# Side-chain swaps in a nanobody against a PNKP phosphatase domain-containing protein

The nanobody covered a patch of the target, a polynucleotide kinase PNKP phosphatase domain-containing protein, where a largely hydrophobic helix face lies beside a short strand and an aspartate-bearing loop. All structures and effects described here were predicted by models, and none was tested experimentally.

Target sequence: MIYFVDLDFTITDPTHRLTKMPTENLDKVESWIEYNKACGGDSPIYDVIRVINALSDNGHLIYILTGRSSHAYMETIDWLISNGVCFDKIFMRGRTDSRKDYHIKLEVIKSFDKDEVVGVFEDNPEVIKVLRENGYRVFDVGNHKDKTRADIANHGHD

Starting nanobody: QVQLVQSGGGLVQAGGSLRLSCAASVRIDSRFYLGWYRQAPGKQRELVADIVNDDMTNYADSGKGRFTISRDNAKNTVYLQMNRLKPEDTAVYYCHALRWGRDPGEAWGQGTQVTVSS

The two are predicted to dock like this:
Amino acid sequence: MIYFVDLDFTITDPTHRLTKMPTENLDKVESWIEYNKACGGDSPIYDVIRVINALSDNGHLIYILTGRSSHAYMETIDWLISNGVCFDKIFMRGRTDSRKDYHIKLEVIKSFDKDEVVGVFEDNPEVIKVLRENGYRVFDVGNHKDKTRADIANHGHD
Amino acid sequence: QVQLVQSGGGLVQAGGSLRLSCAASVRIDSRFYLGWYRQAPGKQRELVADIVNDDMTNYADSGKGRFTISRDNAKNTVYLQMNRLKPEDTAVYYCHALRWGRDPGEAWGQGTQVTVSS
């Protein structure tokens, strides 16, 4: 059975690189490249990673599903390996795909039979809402009461 | 340990085609990132094309519409088909593999010269 797993603020803490977020052209993939490629410095969110690895150990498929553009594939995969994340596939935003995260993620999840998908680990309220409206189970790992996180205010741009 | 052995390449006239091959020493499955990179004299190594999960392909603008990355699971081989070659495609081409899961690894091929004469 498949579990989809988001990266930023789900199994990675990107706080150290929030200063690299673009201030202009937030709807352009290119604006986010520097921010995304700095992901090698992210802190792991061990509590969620331990759950993901337990699911993998029990024979489930772990599919990483992120709004980061594929410009950051190497940095992302290196981070996942270095932090011992057990995953089977990774899906990233295309290099020219400027759609909102919920569009990209829903398109990927819908390409699998609904019977194969157990659910999605996610932190982004807009993505969570859209996935639930489309009949998917979501394991909400976000702390939505902490509004000091600038990336939540700008999530629709990556 | 993943080892990559490249073949193909050589001298071709502008407008011609070449297919580069890169054979892996281990079974290639969905737990692989596979990419083709190139480096021209005096320039930094740059991505040409990559494939992830055996079906997600990406192309750099320099080869978009002319180059195709593909894989043959039976032969544990990744290919770069290069059509309508231009003199500016002249470079050393490298294949790259990054494997994750229980036996992670990284490898680069030895490099293959491609020379496109005008």
């Amino acid at each position: 059975m498949i579990y989809f797993v988001d990266l930023d603020f789900t199994i990675t803490d990107p706080t150290h690189r929030l200063t690299k977020m673009p201030t202009e052209n937030l709807d352009k993939v290119e604006s986010w490249i520097e921010y995304n490629k700095a992901c090698g410095g992210d802190s792991p969110i061990y509590d969620v990673i331990r759950v993901i690895n337990a699911l993998s150990d029990n024979g489930h498929l772990i599919y990483i599903l992120t709004g980061r553009s594929s410009h950051a594939y190497m940095e992302t995969i290196d981070w996942l390996i270095s932090n011992g994340v057990c995953f089977d596939k990774i899906f990233m935003r295309g290099r020219t795909d400027s759609r909102k995260d919920y569009h990209i993620k829903l398109e990927v999840i819908k390409s699998f039979d609904k019977d194969e998908v157990v659910g999605v680990f996610e932190d982004n309220p807009e993505v969570i809402k859209v996935l639930r409206e489309n009949g998917y189970r979501v394991f909400d790992v976000g702390n939505h009461k902490d509004k000091t996180r600038a990336d939540i205010a700008n999530h629709g741009h990556d | 340990q993943v080892q990559l052995v490249q073949s193909g390449g050589g001298l071709v006239q502008a407008g011609g085609s070449l297919r580069l091959s890169c054979a892996a020493s281990v079974r290639i499955d969905s737990r692989f990132y596979l990419g083709w990179y190139r480096q021209a004299p005096g320039k930094q190594r740059e991505l040409v094309a990559d494939i992830v999960n055996d079906d997600m392909t990406n192309y750099a603008d320099s080869g978009k519409g002319r180059f195709t990355i593909s894989r043959d699971n039976a032969k544990n081989t990744v290919y770069l088909q290069m059509n309508r070659l231009k003199p500016e495609d002249t470079a050393v081409y490298y294949c790259h593999a990054l494997r994750w899961g229980r036996d992670p690894g990284e490898a680069w091929g030895q490099g293959t010269q491609v020379t496109v004469s005008s």

Residues are numbered sequentially along each chain, without an antibody numbering scheme. Every swap was made in the nanobody, and each design was compared with the current lead, initially the starting sequence.

## Asp50→Glu + Val52→Lys

In CDR2, Asp50 grazed the target's Tyr73 and Val52 rested against it. The pair was predicted to impair binding severely. No reliable complex emerged, perhaps because a long, charged lysine was a poor substitute for valine beside an aromatic ring.

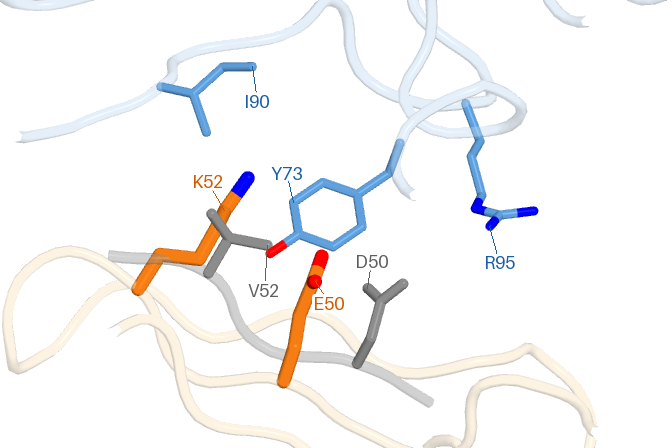
Asp50→Glu and Val52→Lys near target Tyr73, Ile90 and Arg95, with old side chains in gray, new ones in orange and target residues in blue. Each close-up shows one of several predicted models, with close polar atoms joined by dashes; the text goes by what most predictions agree on, which may be fewer bonds.

## Asn53→Gly + Met56→Asp

Asn53 of CDR2 lay against the target's Lys89 and hydrogen-bonded to the Ile90 backbone, while Met56 brushed target Tyr73, Ile90 and Met92. These swaps were computed to be strongly unfavorable, leaving the nanobody's placement uncertain. Losing the asparagine or putting a charge near hydrophobic residues could each have been responsible.

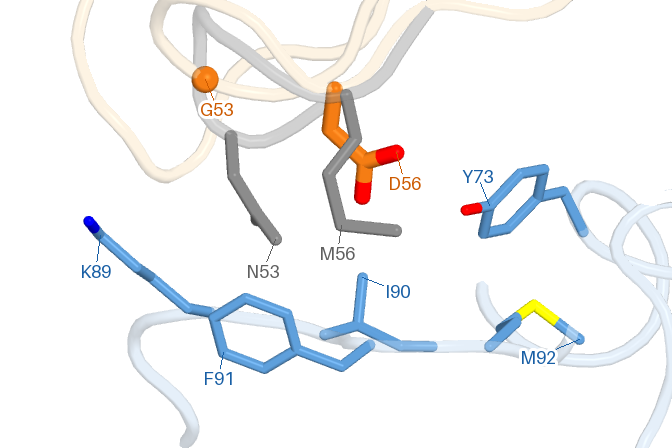
Asn53→Gly and Met56→Asp, overlaid on the earlier pose, with target Tyr73, Lys89, Ile90 and Met92.

## Tyr33→Phe + Val52→Tyr

Tyr33 of CDR1 contacted Met74 and Ile77 on the target helix, and Val52 met target Tyr73. The combination was predicted to impair binding. Without a dependable model of the complex, the loss of a hydroxyl at 33 could not be separated from the added bulk at 52.

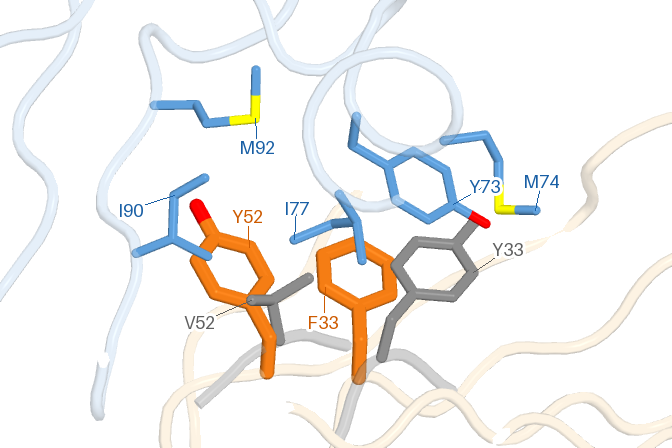
Tyr33→Phe and Val52→Tyr beside target Tyr73, Met74 and Ile77.

## Asn53→Glu + His96→Phe

Asn53 held the target strand at Lys89 and Ile90, and His96 of CDR3 only just reached target Met74. A large loss of binding was predicted, with no trustworthy docking. Glutamate might have complemented Lys89, but it is longer than asparagine and lacks its hydrogen-bond donor; the phenylalanine's part remained unknown.

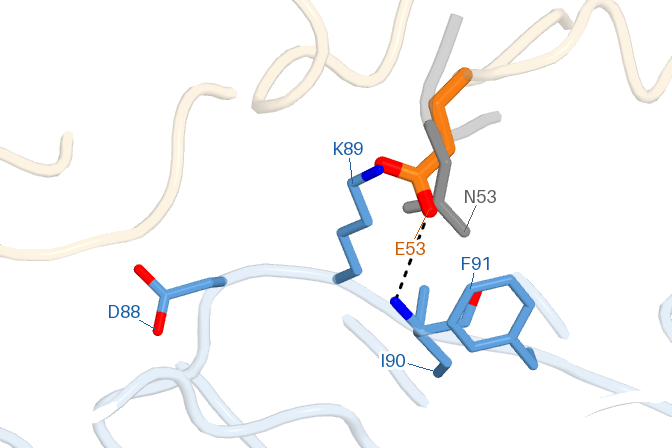
Asn53→Glu with target Asp88, Lys89, Ile90 and Phe91.

## Arg31→Lys + Tyr33→Phe

Arg31 of CDR1 formed a salt bridge with the target's Asp88, and Tyr33 leaned on target Met74 and Ile77. Although conservative, the swaps were computed to be highly unfavorable, and the binding mode was unresolved. Preserving charge and aromaticity was apparently not enough.

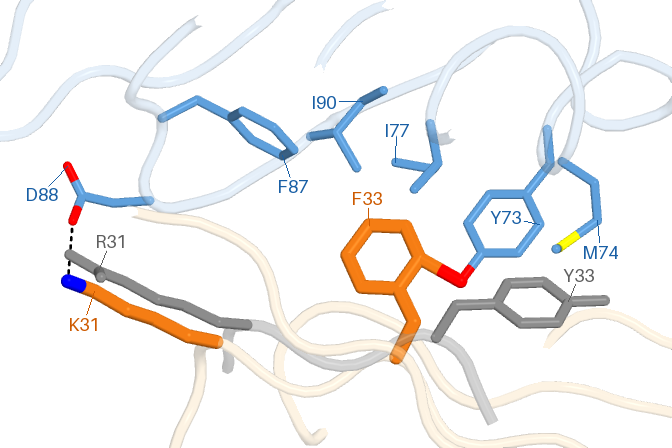
Arg31→Lys and Tyr33→Phe near target Met74, Ile77 and Asp88.

## Ser30→Lys

Ser30 of CDR1 sat against the target's Lys89. The swap was predicted to improve binding, and this design became the current lead. Lys30 made only glancing contact with target Leu61, Asp88 and Lys89, though attraction to Asp88 may have helped. Elsewhere, the nanobody's Leu98 gained contact with target Asp78, its Glu106 came near that same like charge, and its Tyr33 lost target Met74.

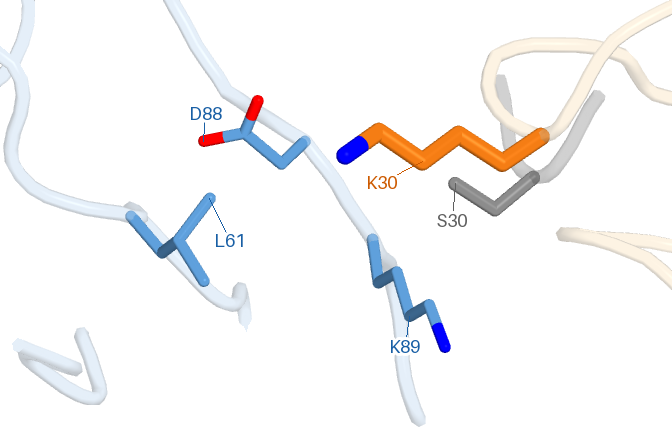
Ser30→Lys with target Leu61, Asp88 and Lys89.

## Arg31→Tyr

Arg31 still formed its salt bridge with target Asp88. In the Lys30 background, tyrosine was predicted to impair binding sharply. The complex could not be modelled with confidence, suggesting that this particular lead depended on the arginine.

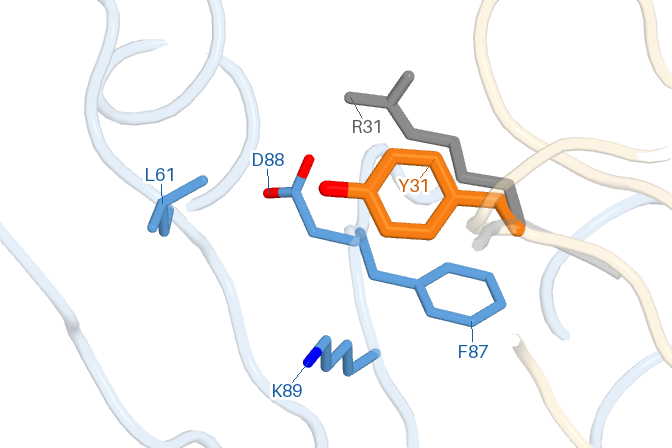
Arg31→Tyr, overlaid on the earlier pose, with target Phe87, Asp88 and Lys89.

## Asn53→Arg + Asp54→Glu

Asn53 bonded to the target's Ile90 backbone beside Lys89, which the neighboring Asp54 touched lightly. The result was computed to be very unfavorable, with no settled orientation on the target. Arginine would have placed a bulky positive group near Lys89, although the shared feature of the Asn53 variants was loss of the small amide.

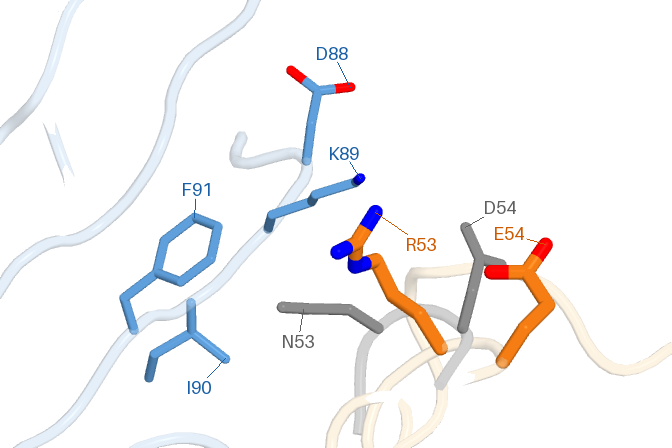
Asn53→Arg and Asp54→Glu, overlaid on the earlier pose, with target Asp88, Lys89 and Ile90.

## Met56→Gln + Pro104→Ser

In the current lead, Met56 lay on the target's Phe91, and Pro104 of CDR3 on target Ile81. Together the swaps were predicted to improve binding, and both were carried forward. Gln56 kept the Phe91 contact, plausibly because glutamine is uncharged and similar to methionine in length, whereas Ser104 only skimmed Ile81. These contacts did not explain the gain.

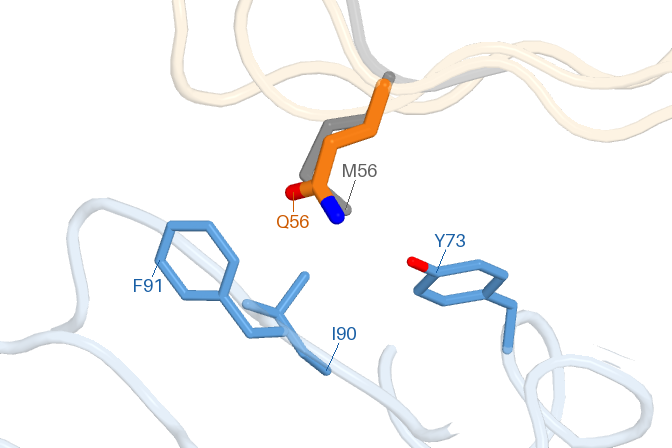
Met56→Gln beside target Tyr73, Ile90 and Phe91.

## Arg31→Tyr with Gln56 and Ser104 present

Arg31 again paired with target Asp88. This time, tyrosine was predicted to leave binding essentially unchanged, and the current lead was kept. Tyr31 lay against Asp88 and hydrogen-bonded to it, apparently standing in for the salt bridge. The nanobody's Lys30 lost Asp88, and its Leu98 shifted from target Asp78 to Met74. The effect of this swap thus depended on its background.

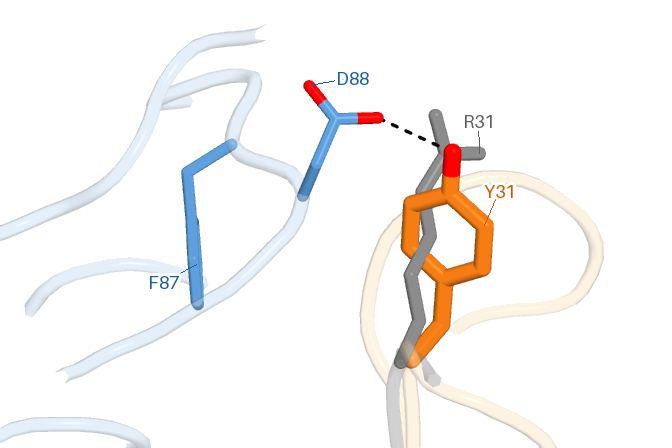
Arg31→Tyr with target Phe87 and Asp88.

## Arg31→Tyr + Leu98→Ile

Arg31 bridged to target Asp88, while Leu98 of CDR3 contacted target Ile77 and Asp78. This pair was computed to be favorable and became the current lead. Tyr31 hydrogen-bonded to Asp88, and Ile98 nestled against target Met74 and Ile77. The nanobody's Lys30 drew back from target Asp88 and Lys89, and its Trp100 from Ile90. Since Tyr31 alone had been neutral, the gain pointed to Ile98, whose branching may have fitted the helix better.

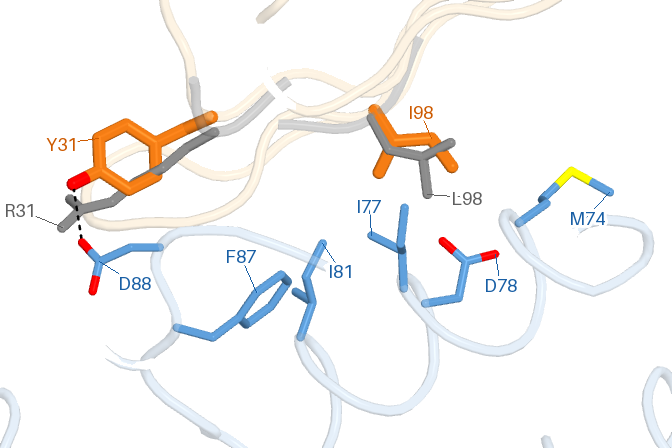
Arg31→Tyr and Leu98→Ile with target Met74, Ile77, Asp78 and Asp88.

## Val52→Leu + Trp100→Glu

Val52 met the target's Tyr73. Trp100 of CDR3 covered target Ile77, Ile81 and Phe87 and hydrogen-bonded to the Phe87 backbone. The swaps were predicted to impair binding greatly, and no credible complex remained. Replacing a large aromatic ring with a carboxylate on hydrophobic surface was the likelier cause, though Leu52 may have contributed.

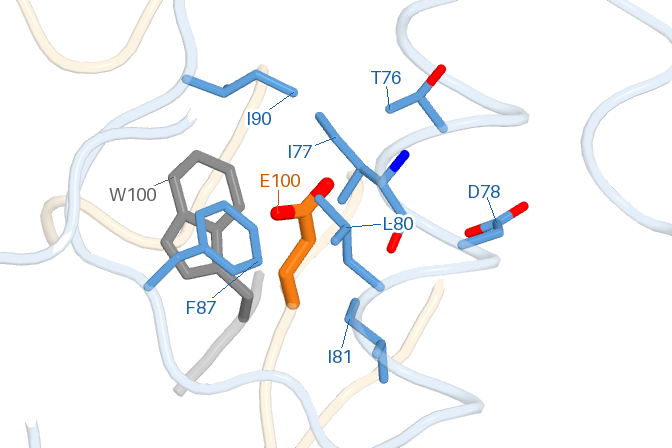
Trp100→Glu, overlaid on the earlier pose, with target Ile77, Ile81, Phe87 and Ile90.

## Asn58→Ile + Tyr59→Asp

At the end of CDR2, Asn58 had marginal contact with target Ser70, Tyr73 and Arg95, and Tyr59 with Arg95 alone. Changing both was computed to be strongly unfavorable. The nanobody could not be placed reliably, and such light contacts offered little explanation; the residues may have supported its own structure.

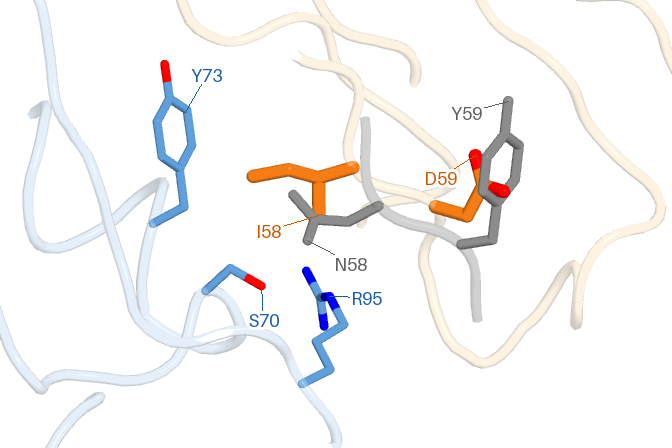
Asn58→Ile and Tyr59→Asp near target Ser70, Tyr73 and Arg95.

## Asp50→Arg + Asn58→Pro

Asp50 and Asn58 both grazed target Tyr73, with Asn58 also near target Ser70 and Arg95. Binding was predicted to be heavily impaired. The nanobody adopted a different orientation, with Arg50 on target Ile81 and Pro58 on Tyr73, Met74 and Ile77. Charge reversal or proline's backbone constraint may have disrupted the original fit.

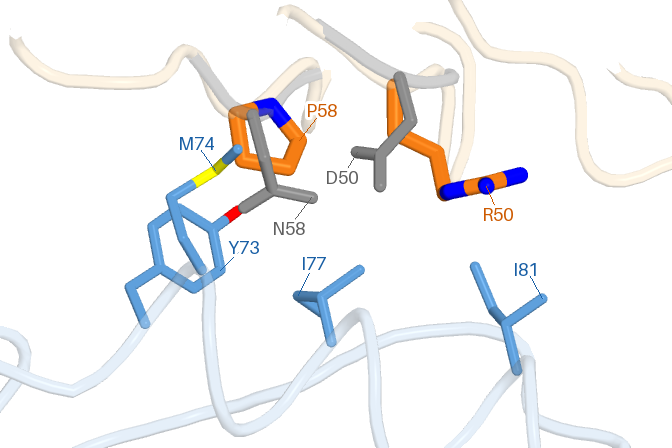
Asp50→Arg and Asn58→Pro with target Tyr73, Met74, Ile77 and Ile81, the old binder overlaid on the new pose.

## Lys30→Ser + His96→Tyr

By this point Lys30 only brushed target Asp88, and His96 rested on target Met74. The swaps were predicted to improve binding, and both were retained. Ser30 stayed peripheral, while Tyr96 kept the Met74 contact and was joined there by framework residues Tyr37 and Trp108. Aromatic rings pair well with methionine, so this cluster was a plausible source of the gain, although neither swap was made alone.

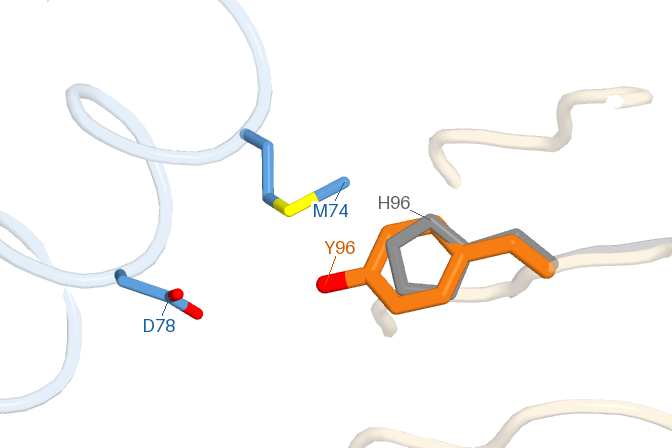
His96→Tyr beside target Met74 and Asp78.

## The final design and the target's preferences

The Lys30→Ser + His96→Tyr design was the best overall, with a confidently modelled interface and much better predicted binding than the start. It carried Arg31→Tyr + Met56→Gln + His96→Tyr + Leu98→Ile + Pro104→Ser, with position 30 back at serine.

Final nanobody: QVQLVQSGGGLVQAGGSLRLSCAASVRIDSYFYLGWYRQAPGKQRELVADIVNDDQTNYADSGKGRFTISRDNAKNTVYLQMNRLKPEDTAVYYCYAIRWGRDSGEAWGQGTQVTVSS

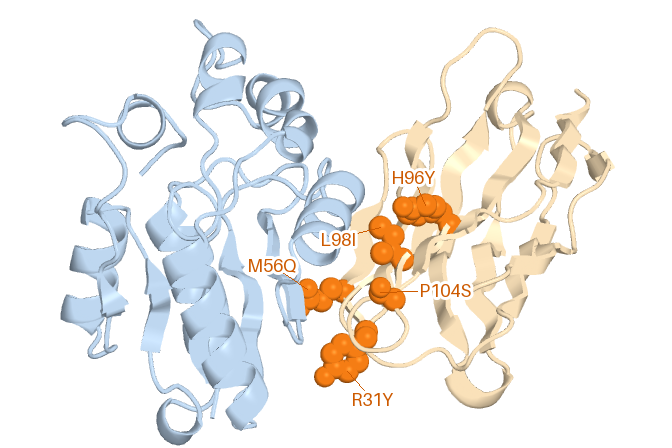
The final complex, with the target in pale blue, the nanobody in pale orange and side chains that differ from the start as orange spheres.

The predictions favored aromatic and aliphatic cover for the target helix. The nanobody's Tyr37, Tyr96, Ile98 and Trp108 surrounded target Met74, its Tyr33 and compact Val52 met Tyr73, and its Trp100 spanned Ile77, Ile81, Phe87 and Ile90. Along the target loop and strand they favored polar partners: Tyr31 or Arg31 for Asp88, depending on background, Asn53 for the Ile90 backbone, and uncharged Gln56 over Phe91. Positions 30 and 104 accepted small serines.

The predictions disfavored designs that introduced charge at nanobody positions 52, 56 or 100, enlarged Val52, replaced Asn53, removed the Tyr33 hydroxyl, or altered Asp50 or Asn58. All of these came from paired swaps, so they implicated positions without establishing which swap did the damage.